The starting design is a 126-residue nanobody against a plasmid stabilization protein from Chitinophagaceae. Its CDR1 and CDR2 loops rest on a target helix, while CDR3 covers a hydrophobic patch and pairs with an exposed strand. All structures and outcomes described here are computed predictions, unverified by experiment.

Target: MIKRKVTWTKSAIRQFNAAIEYIRQDSPHNAEKVKEKILEKVGALADDKVVHRKDPYKKDNDGHYLYFEVLKYRVVYYAEPGEVFIIRLRHTSMNPKNY

Starting design: QVQLVESGGGLVQPGGSLRLSCAASGFSLSSEAILAVGWFRQAPGQGLEAVAAIYTYSGSTYYADSVKGRFTISRDNSKNTLYLQMNSLRAEDTAVYYCAAEKLRTYYYGGVEIYWGQGTLVTVSS

Predicted complex (target, then binder):
């Protein structure tokens, strides 16, 4: 198995924490479930055979900005040979924003 | 080297108070990658119980029902130290108390790590 590094940007860490804490105010159990699932899917990106779709909200996307969805969260990552960067995490019910 | 070191345990009479400290070294308790910090306890013959936590992003706190109103979790980021103030102690609070920190792996493969202290014994007895 070819492994690639998975790196969180500071912005993505902040968004992840904010999302989980928002859920926890309503349901501590659901917050842990969502946290676990997001981390599982992000960890799977270490396998460079994992391929996702291009992010349609990235202006002039050169093919490096990819995304997946998990439990109503959209996670965007930037892919380079040997490394991916988690750059954005948003709830799918939020208004989409180009960036 | 990452370490969490608890102190402040001991023998105390019912109704008494203790303050536990947990000094962190090798990492900062205020790092964005630290998702939560907290205290767990294990009474003789029992499983591990979450006692109190601070969720570092929001600053919100969690307390087990058995300790609400009696225990207060706090931290001093300038000293890189987590505290548990335990008031109105009862025999049922007797346990080994562990400090813990949940860290997001922000580099290489993702996931979380839990850093654990070695524990400090609190005995509440007449």

Numbering runs sequentially along each chain, without an antibody scheme. Every mutation is in the binder, and each mutant is compared with the reference, the best design so far.

## Tyr55Asn, Leu104Asn and Tyr109Gly

Tyr55 in CDR2 lies against target Glu21 and Arg24. In CDR3, Leu104 covers target Trp8, Ile13 and Phe16, and Tyr109 meets target Lys3 and Ala46. If the binder takes on all three mutations, its engagement will likely be greatly impaired. No reliable pose emerges. Polar asparagine plausibly suits the hydrophobic patch poorly, but no single mutation can be blamed.

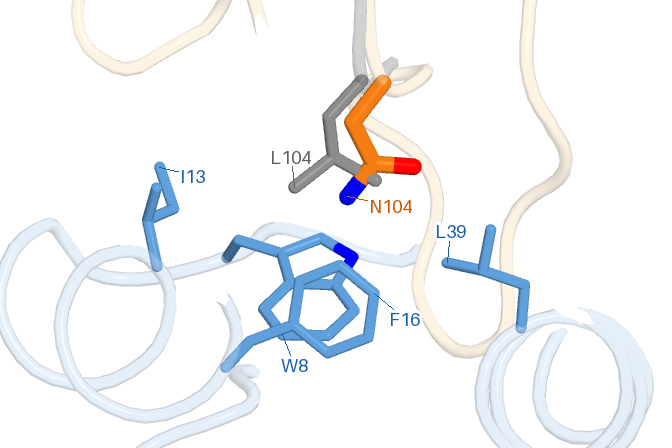
Leu104Asn laid onto the earlier pose, with the old side chain gray, the new one orange, and target Trp8, Ile13, Phe16 and Leu39 blue. Throughout, dashed lines are the polar contacts of just the one model drawn; the text goes by what most predictions agree on, which may be fewer bonds.

## Thr106Ala

Thr106 in CDR3 pairs its backbone with target Trp8 and nestles against that residue and Ile13. Thr106Ala is predicted to make binding weaker. The binder's placement becomes uncertain, perhaps because alanine is too small to support the packing beside the strand.

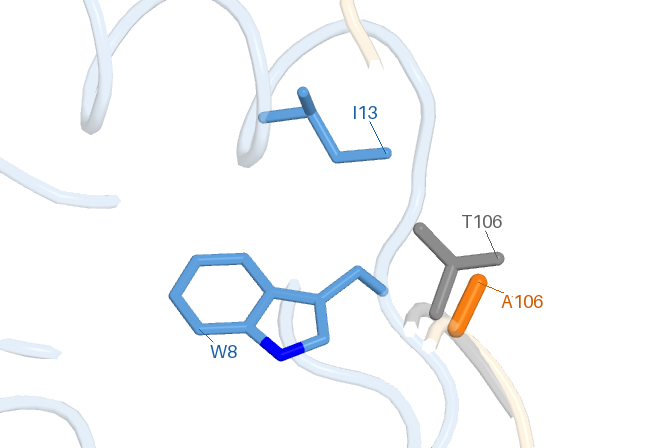
Thr106Ala beside target Trp8 and Ile13.

## Thr106Val

The same threonine, beside target Trp8 and Ile13, now trades its hydroxyl for a methyl group. In this binder, Thr106Val has essentially no computed effect, and the reference stays. Valine keeps both the backbone bond and the packing, suggesting that branched shape matters more here than the hydroxyl.

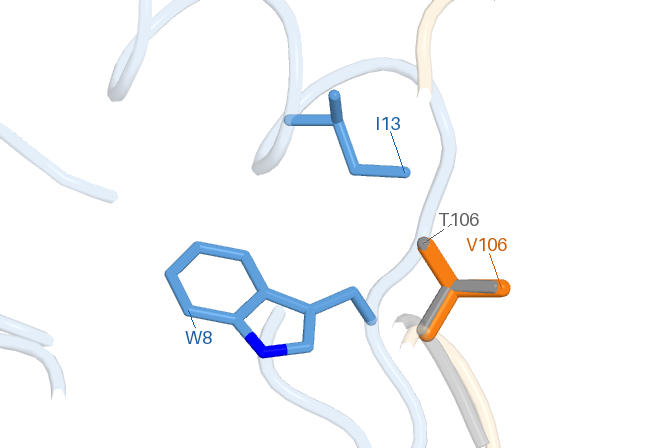
Thr106Val beside target Trp8 and Ile13.

## Tyr109Gly

This mutation alone removes the ring that meets target Lys3 and Ala46. The model estimates that Tyr109Gly boosts binding, and the mutant becomes the reference. Gly109 forms a backbone hydrogen bond with target Val6, probably because a small, flexible residue lets the loop approach the strand.

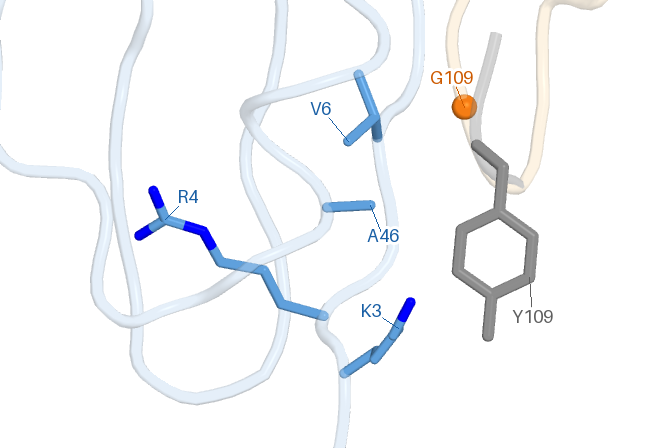
Tyr109Gly near target Lys3, Arg4, Val6 and Ala46.

## Tyr57Ile

Tyr57 in CDR2 lies across Asn17, Ala18 and Glu21 of the target helix. Tyr57Ile is predicted to be affinity-reducing. Isoleucine touches target Arg14, Asn17 and Glu21 but leaves Ala18, and binder Glu32 loses a salt bridge to target Arg14. A broad ring seems to fit this surface better than a branched chain.

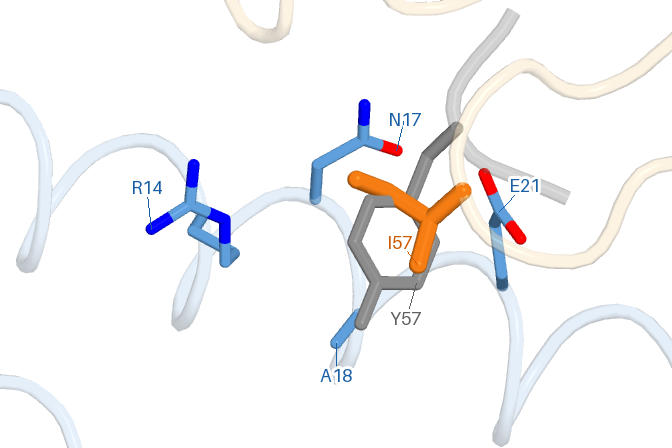
Tyr57Ile against target Arg14, Asn17, Ala18 and Glu21.

## Tyr57Lys, Tyr108Val and Gly109Val

Tyr57 covers the helix, Tyr108 leans on target Lys5, and both Tyr108 and Gly109 bond to the backbone of target Val6. The computed verdict on binding is much worse. No dependable pose remains. Lost aromatic surface and crowding at the strand may both contribute.

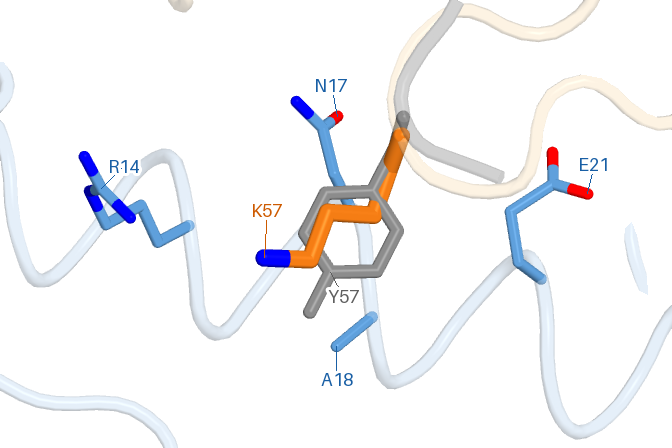
Tyr57Lys with target Arg14, Asn17, Ala18 and Glu21.

## Glu102Asp

Glu102 in CDR3 forms a salt bridge with target Lys35. With aspartate in its place, engagement will likely be severely impaired. The complex has no well-defined arrangement. Since the charge is unchanged, the probable cause is reach, aspartate being one methylene shorter.

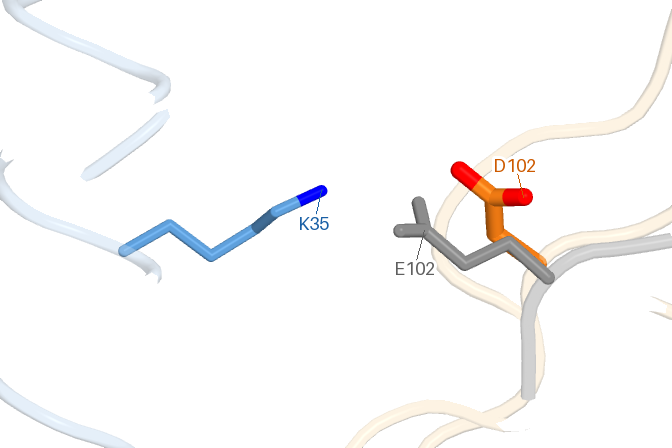
Glu102Asp with target Lys35.

## Tyr55Glu, Tyr107Glu and Gly109Asp

Acids replace Tyr55, which touches target Glu21 and Arg24, Tyr107, which touches target Lys5 and Thr7, and the strand-bonded Gly109. Together they are expected to make binding weaker. Glu55 gains a salt bridge to target Arg24 but approaches the like charge of target Glu32. Glu107 loses target Thr7, and Asp109 loses the backbone bond. These costs apparently outweigh the new ion pair.

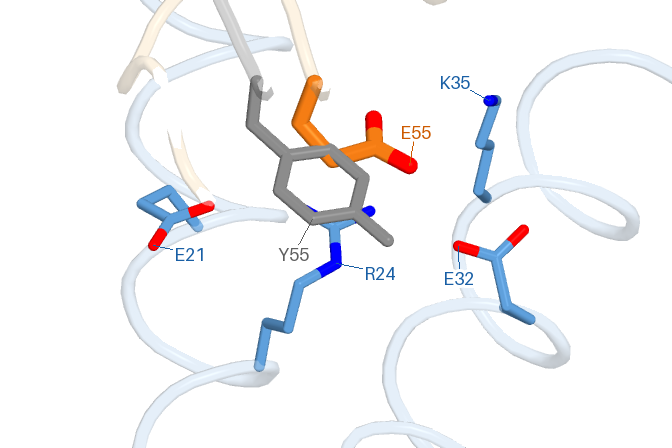
Tyr55Glu among target Glu21, Arg24, Glu32 and Lys35.

## Leu104Phe

In the reference, Leu104 sits among target Trp8, Ile13, Phe16 and Leu39. Introduced here, Leu104Phe improves predicted binding and joins Gly109 in the reference. Phenylalanine touches the same residues, probably filling this partly aromatic patch more fully. Elsewhere, binder Thr56 gains hydrogen bonds to target Asn17 and Glu21, and binder Leu35 moves from target Phe16 to Asn17.

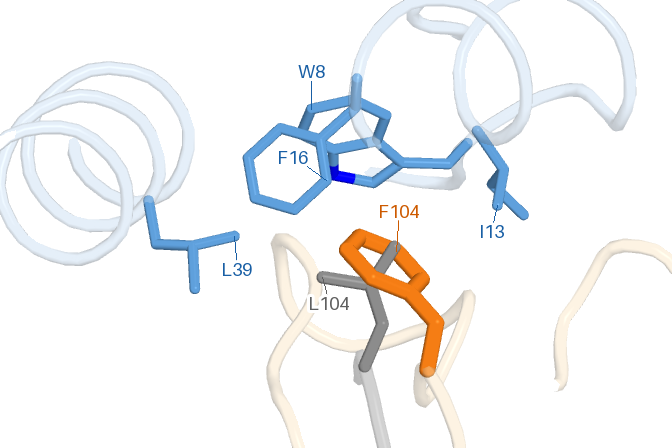
Leu104Phe among target Trp8, Ile13, Phe16 and Leu39.

## Gly109Gln

The backbone of Gly109 now bonds to target Val6 and Trp8. The model estimates that Gly109Gln sharply diminishes binding. It cannot place the mutant reliably, and a side chain may simply not fit while the loop lies this close to the strand.

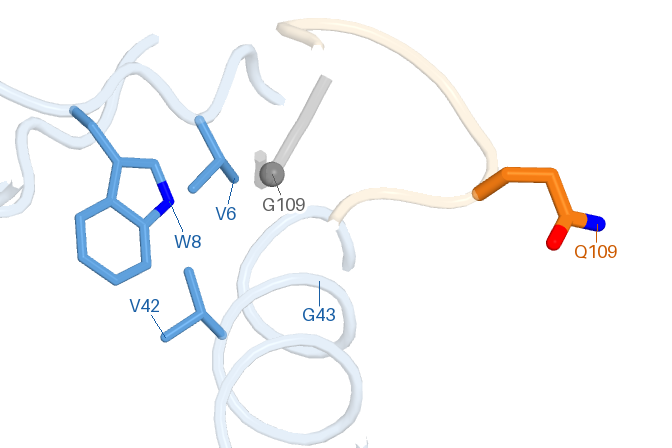
Gly109Gln laid onto the earlier pose, near target Val6, Trp8, Val42 and Gly43.

## Val112Leu

Val112 in CDR3 only grazes target Lys35 and Leu39. Val112Leu is computed to be strongly affinity-reducing. Leucine makes fuller contact with both, while target Asn17 exchanges its hydrogen bond with binder Thr56 for one with the backbone of binder Glu32. These contacts do not explain so large a loss.

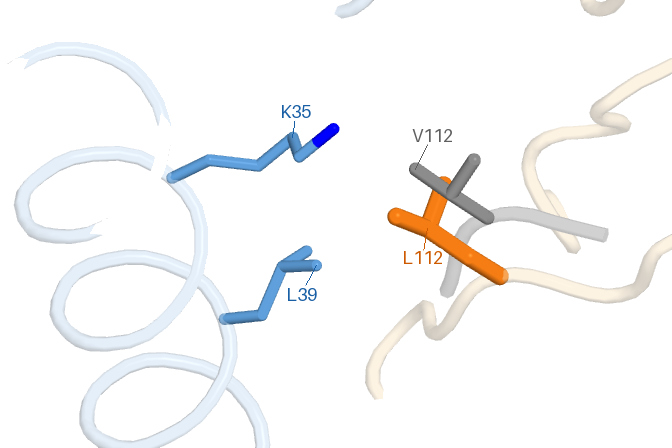
Val112Leu beside target Lys35 and Leu39.

## Ser60Pro

Ser60 in CDR2 makes only glancing contact with target Glu21. The predicted verdict on Ser60Pro is far poorer binding. No clear pose is found. Proline restricts the backbone and lacks an amide hydrogen, so it may distort the loop that faces the helix.

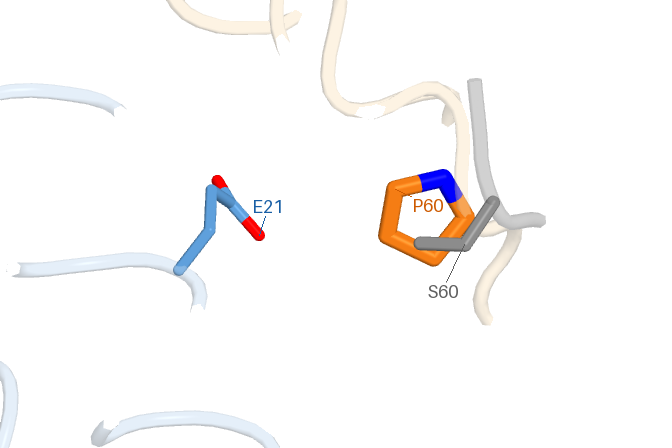
Ser60Pro near target Glu21.

## Lys103His, Phe104Leu and Gly109Tyr

Lys103 in CDR3 has no lasting target contact, Phe104 fills the hydrophobic patch, and Gly109 bonds to the strand. If the binder takes on these mutations, engagement will likely be greatly impaired. His103 also lacks a steady partner, Leu104 retains only target Trp8, and Tyr109 trades the backbone bonds for target Lys3 and Ala46. Undoing both earlier gains is a plausible cause, though His103 may contribute.

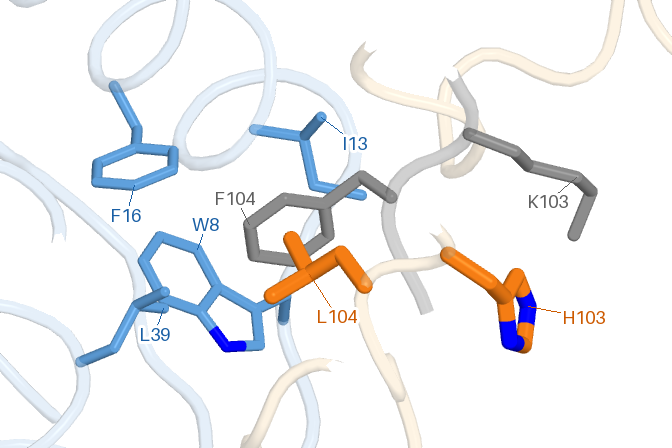
Phe104Leu and Lys103His with target Trp8, Ile13, Phe16 and Leu39.

## Thr56Gly

Thr56 in CDR2 hydrogen-bonds to target Asn17 and, through its backbone, to target Glu21. Thr56Gly leaves predicted binding about the same, and the reference stays. Those bonds disappear, as does the pairing of binder Tyr108 with target Val6. New contacts may compensate: binder Glu32 bonds to target Asn17, binder Leu35 reaches target Ile20, and binder Glu102 forms a salt bridge with target Arg24.

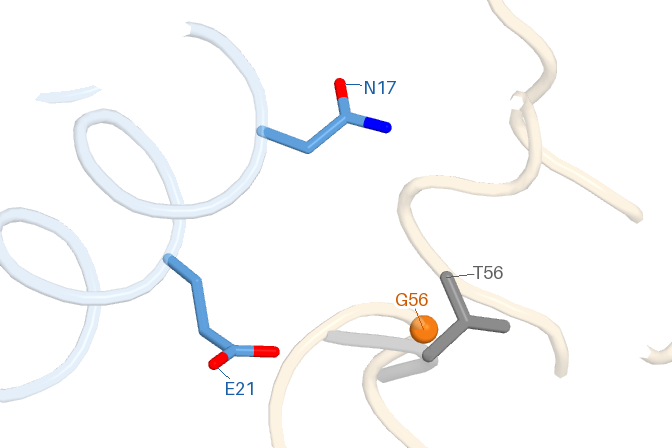
Thr56Gly near target Asn17 and Glu21.

## Leu29Phe

Leu29 in CDR1 makes no consistent contact with the target. In this binder, Leu29Phe has no appreciable effect on modelled binding and is not kept. Phenylalanine also stays out of the interface, which presumably explains the tolerance.

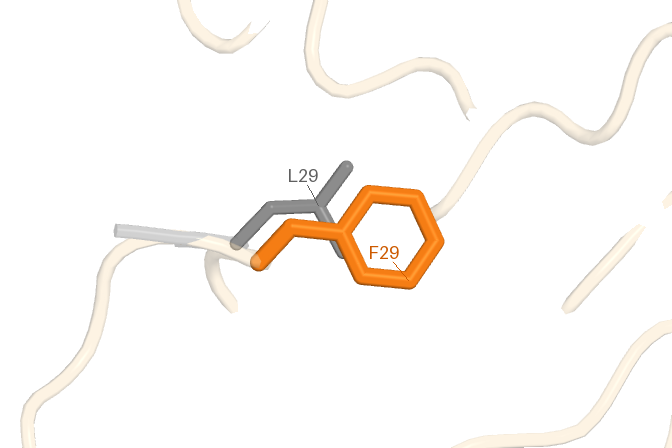
Leu29Phe, with no target residue close enough to be drawn.

## Tyr55Asn, Ser58Arg and Phe104Met

Tyr55 rests on target Glu21 and Arg24, Ser58 in CDR2 hydrogen-bonds to that same glutamate, and Phe104 occupies the hydrophobic patch. The model estimates that these mutations greatly diminish binding. No trustworthy pose results. Both the helix contacts and the patch may be disturbed, but their shares cannot be separated.

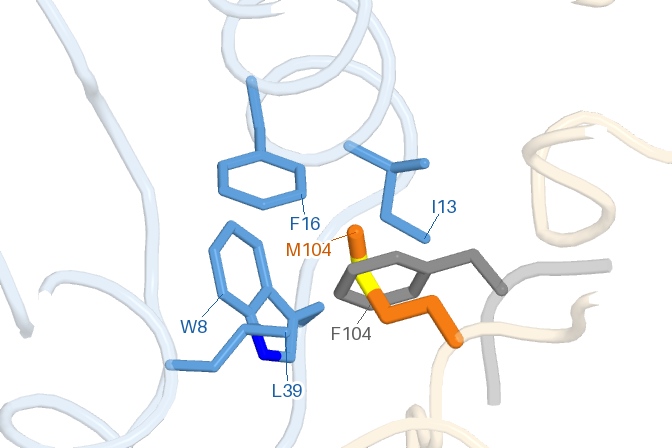
Phe104Met with target Trp8, Ile13, Phe16 and Leu39.

## Gly109Asp

Aspartate alone now replaces the glycine bonded to target Val6 and Trp8. Gly109Asp is predicted to be strongly affinity-reducing. The binder's position is unresolved. In the reference pose, a carboxylate would probably crowd the strand and lose water without gaining a partner charge.

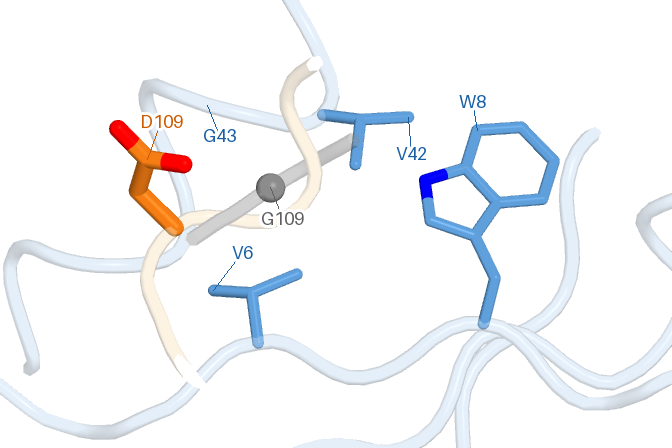
Gly109Asp near target Val6, Trp8, Val42 and Gly43.

## Thr56Gly, Gly109Gln and Val112Leu

Mutations already seen singly now come together. Thr56 bonds to target Asn17 and Glu21, Gly109 bonds to target Val6 and Trp8, and Val112 brushes target Lys35 and Leu39. The computed verdict is improved binding, and this mutant becomes the reference.

The pose shifts. Gly56 only skims target Glu21, Gln109 has no steady contact, and Leu112 lies against target Phe16, Lys35 and Leu39. In CDR1, the backbones of Glu32 and Ile34 bond to target Asn17, and Leu35 reaches target Ile20. Binder Phe104 loses target Leu39, while binder Thr106 loses target Ile13 and its backbone bond to Trp8. Singly, two of these mutations are predicted to be very harmful and the other neutral, so the gain seems to depend on the combination, perhaps because the new pose accommodates both larger side chains.

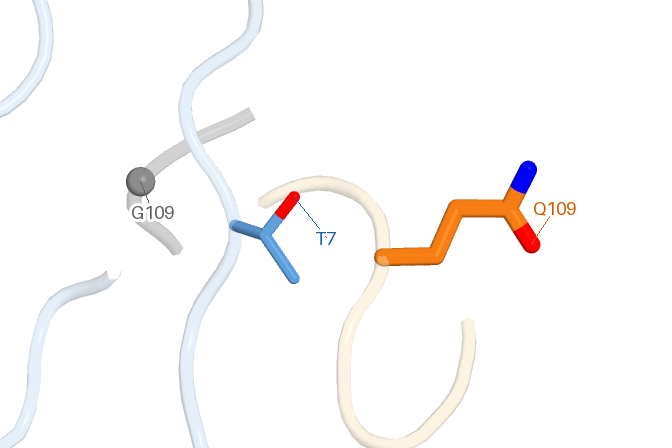
Gly109Gln near target Thr7, with the old binder laid onto the new pose.

## What the target wants

The best design carries Thr56Gly, Leu104Phe, Tyr109Gln and Val112Leu. It is predicted to bind far better than the starting design, with moderate confidence in the modelled interface.

Final design: QVQLVESGGGLVQPGGSLRLSCAASGFSLSSEAILAVGWFRQAPGQGLEAVAAIYGYSGSTYYADSVKGRFTISRDNSKNTLYLQMNSLRAEDTAVYYCAAEKFRTYYQGGLEIYWGQGTLVTVSS

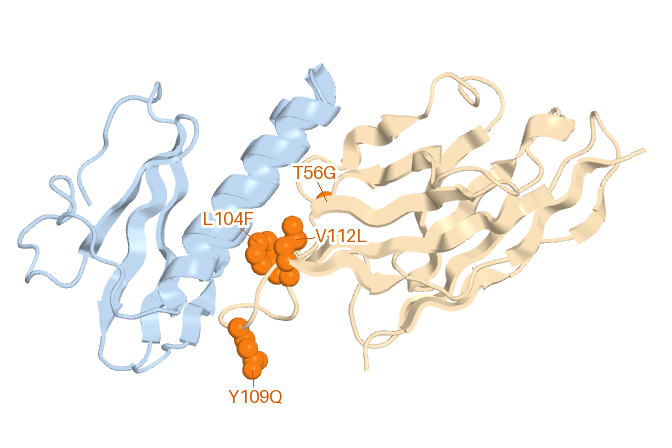
The final complex, with the target pale blue, the binder pale orange, and side chains that differ from the start as orange spheres.

The predictions favor an aromatic residue at binder position 104 over target Trp8, Ile13 and Phe16, and a glutamate at 102 long enough to reach target Lys35 and, in the final pose, Arg24. Along the target helix, they favor tyrosine at 57, accompanied by Tyr55, Leu35 and a hydrogen-bonding Ser58. The target strand is held through backbone pairing, finally between binder Tyr108 and target Trp8.

Other preferences depend on the pose. Before the shift, the predictions favor a branched residue at 106, glycine at 109 and valine at 112. Gln109 and Leu112 are favored only in the mutant that combines them with Gly56. The changes to avoid are a shorter acid at 102, alanine at 106, proline at 60 and, on the less certain evidence of combined mutations, polar or charged replacements for the interface tyrosines and the hydrophobic residue at 104.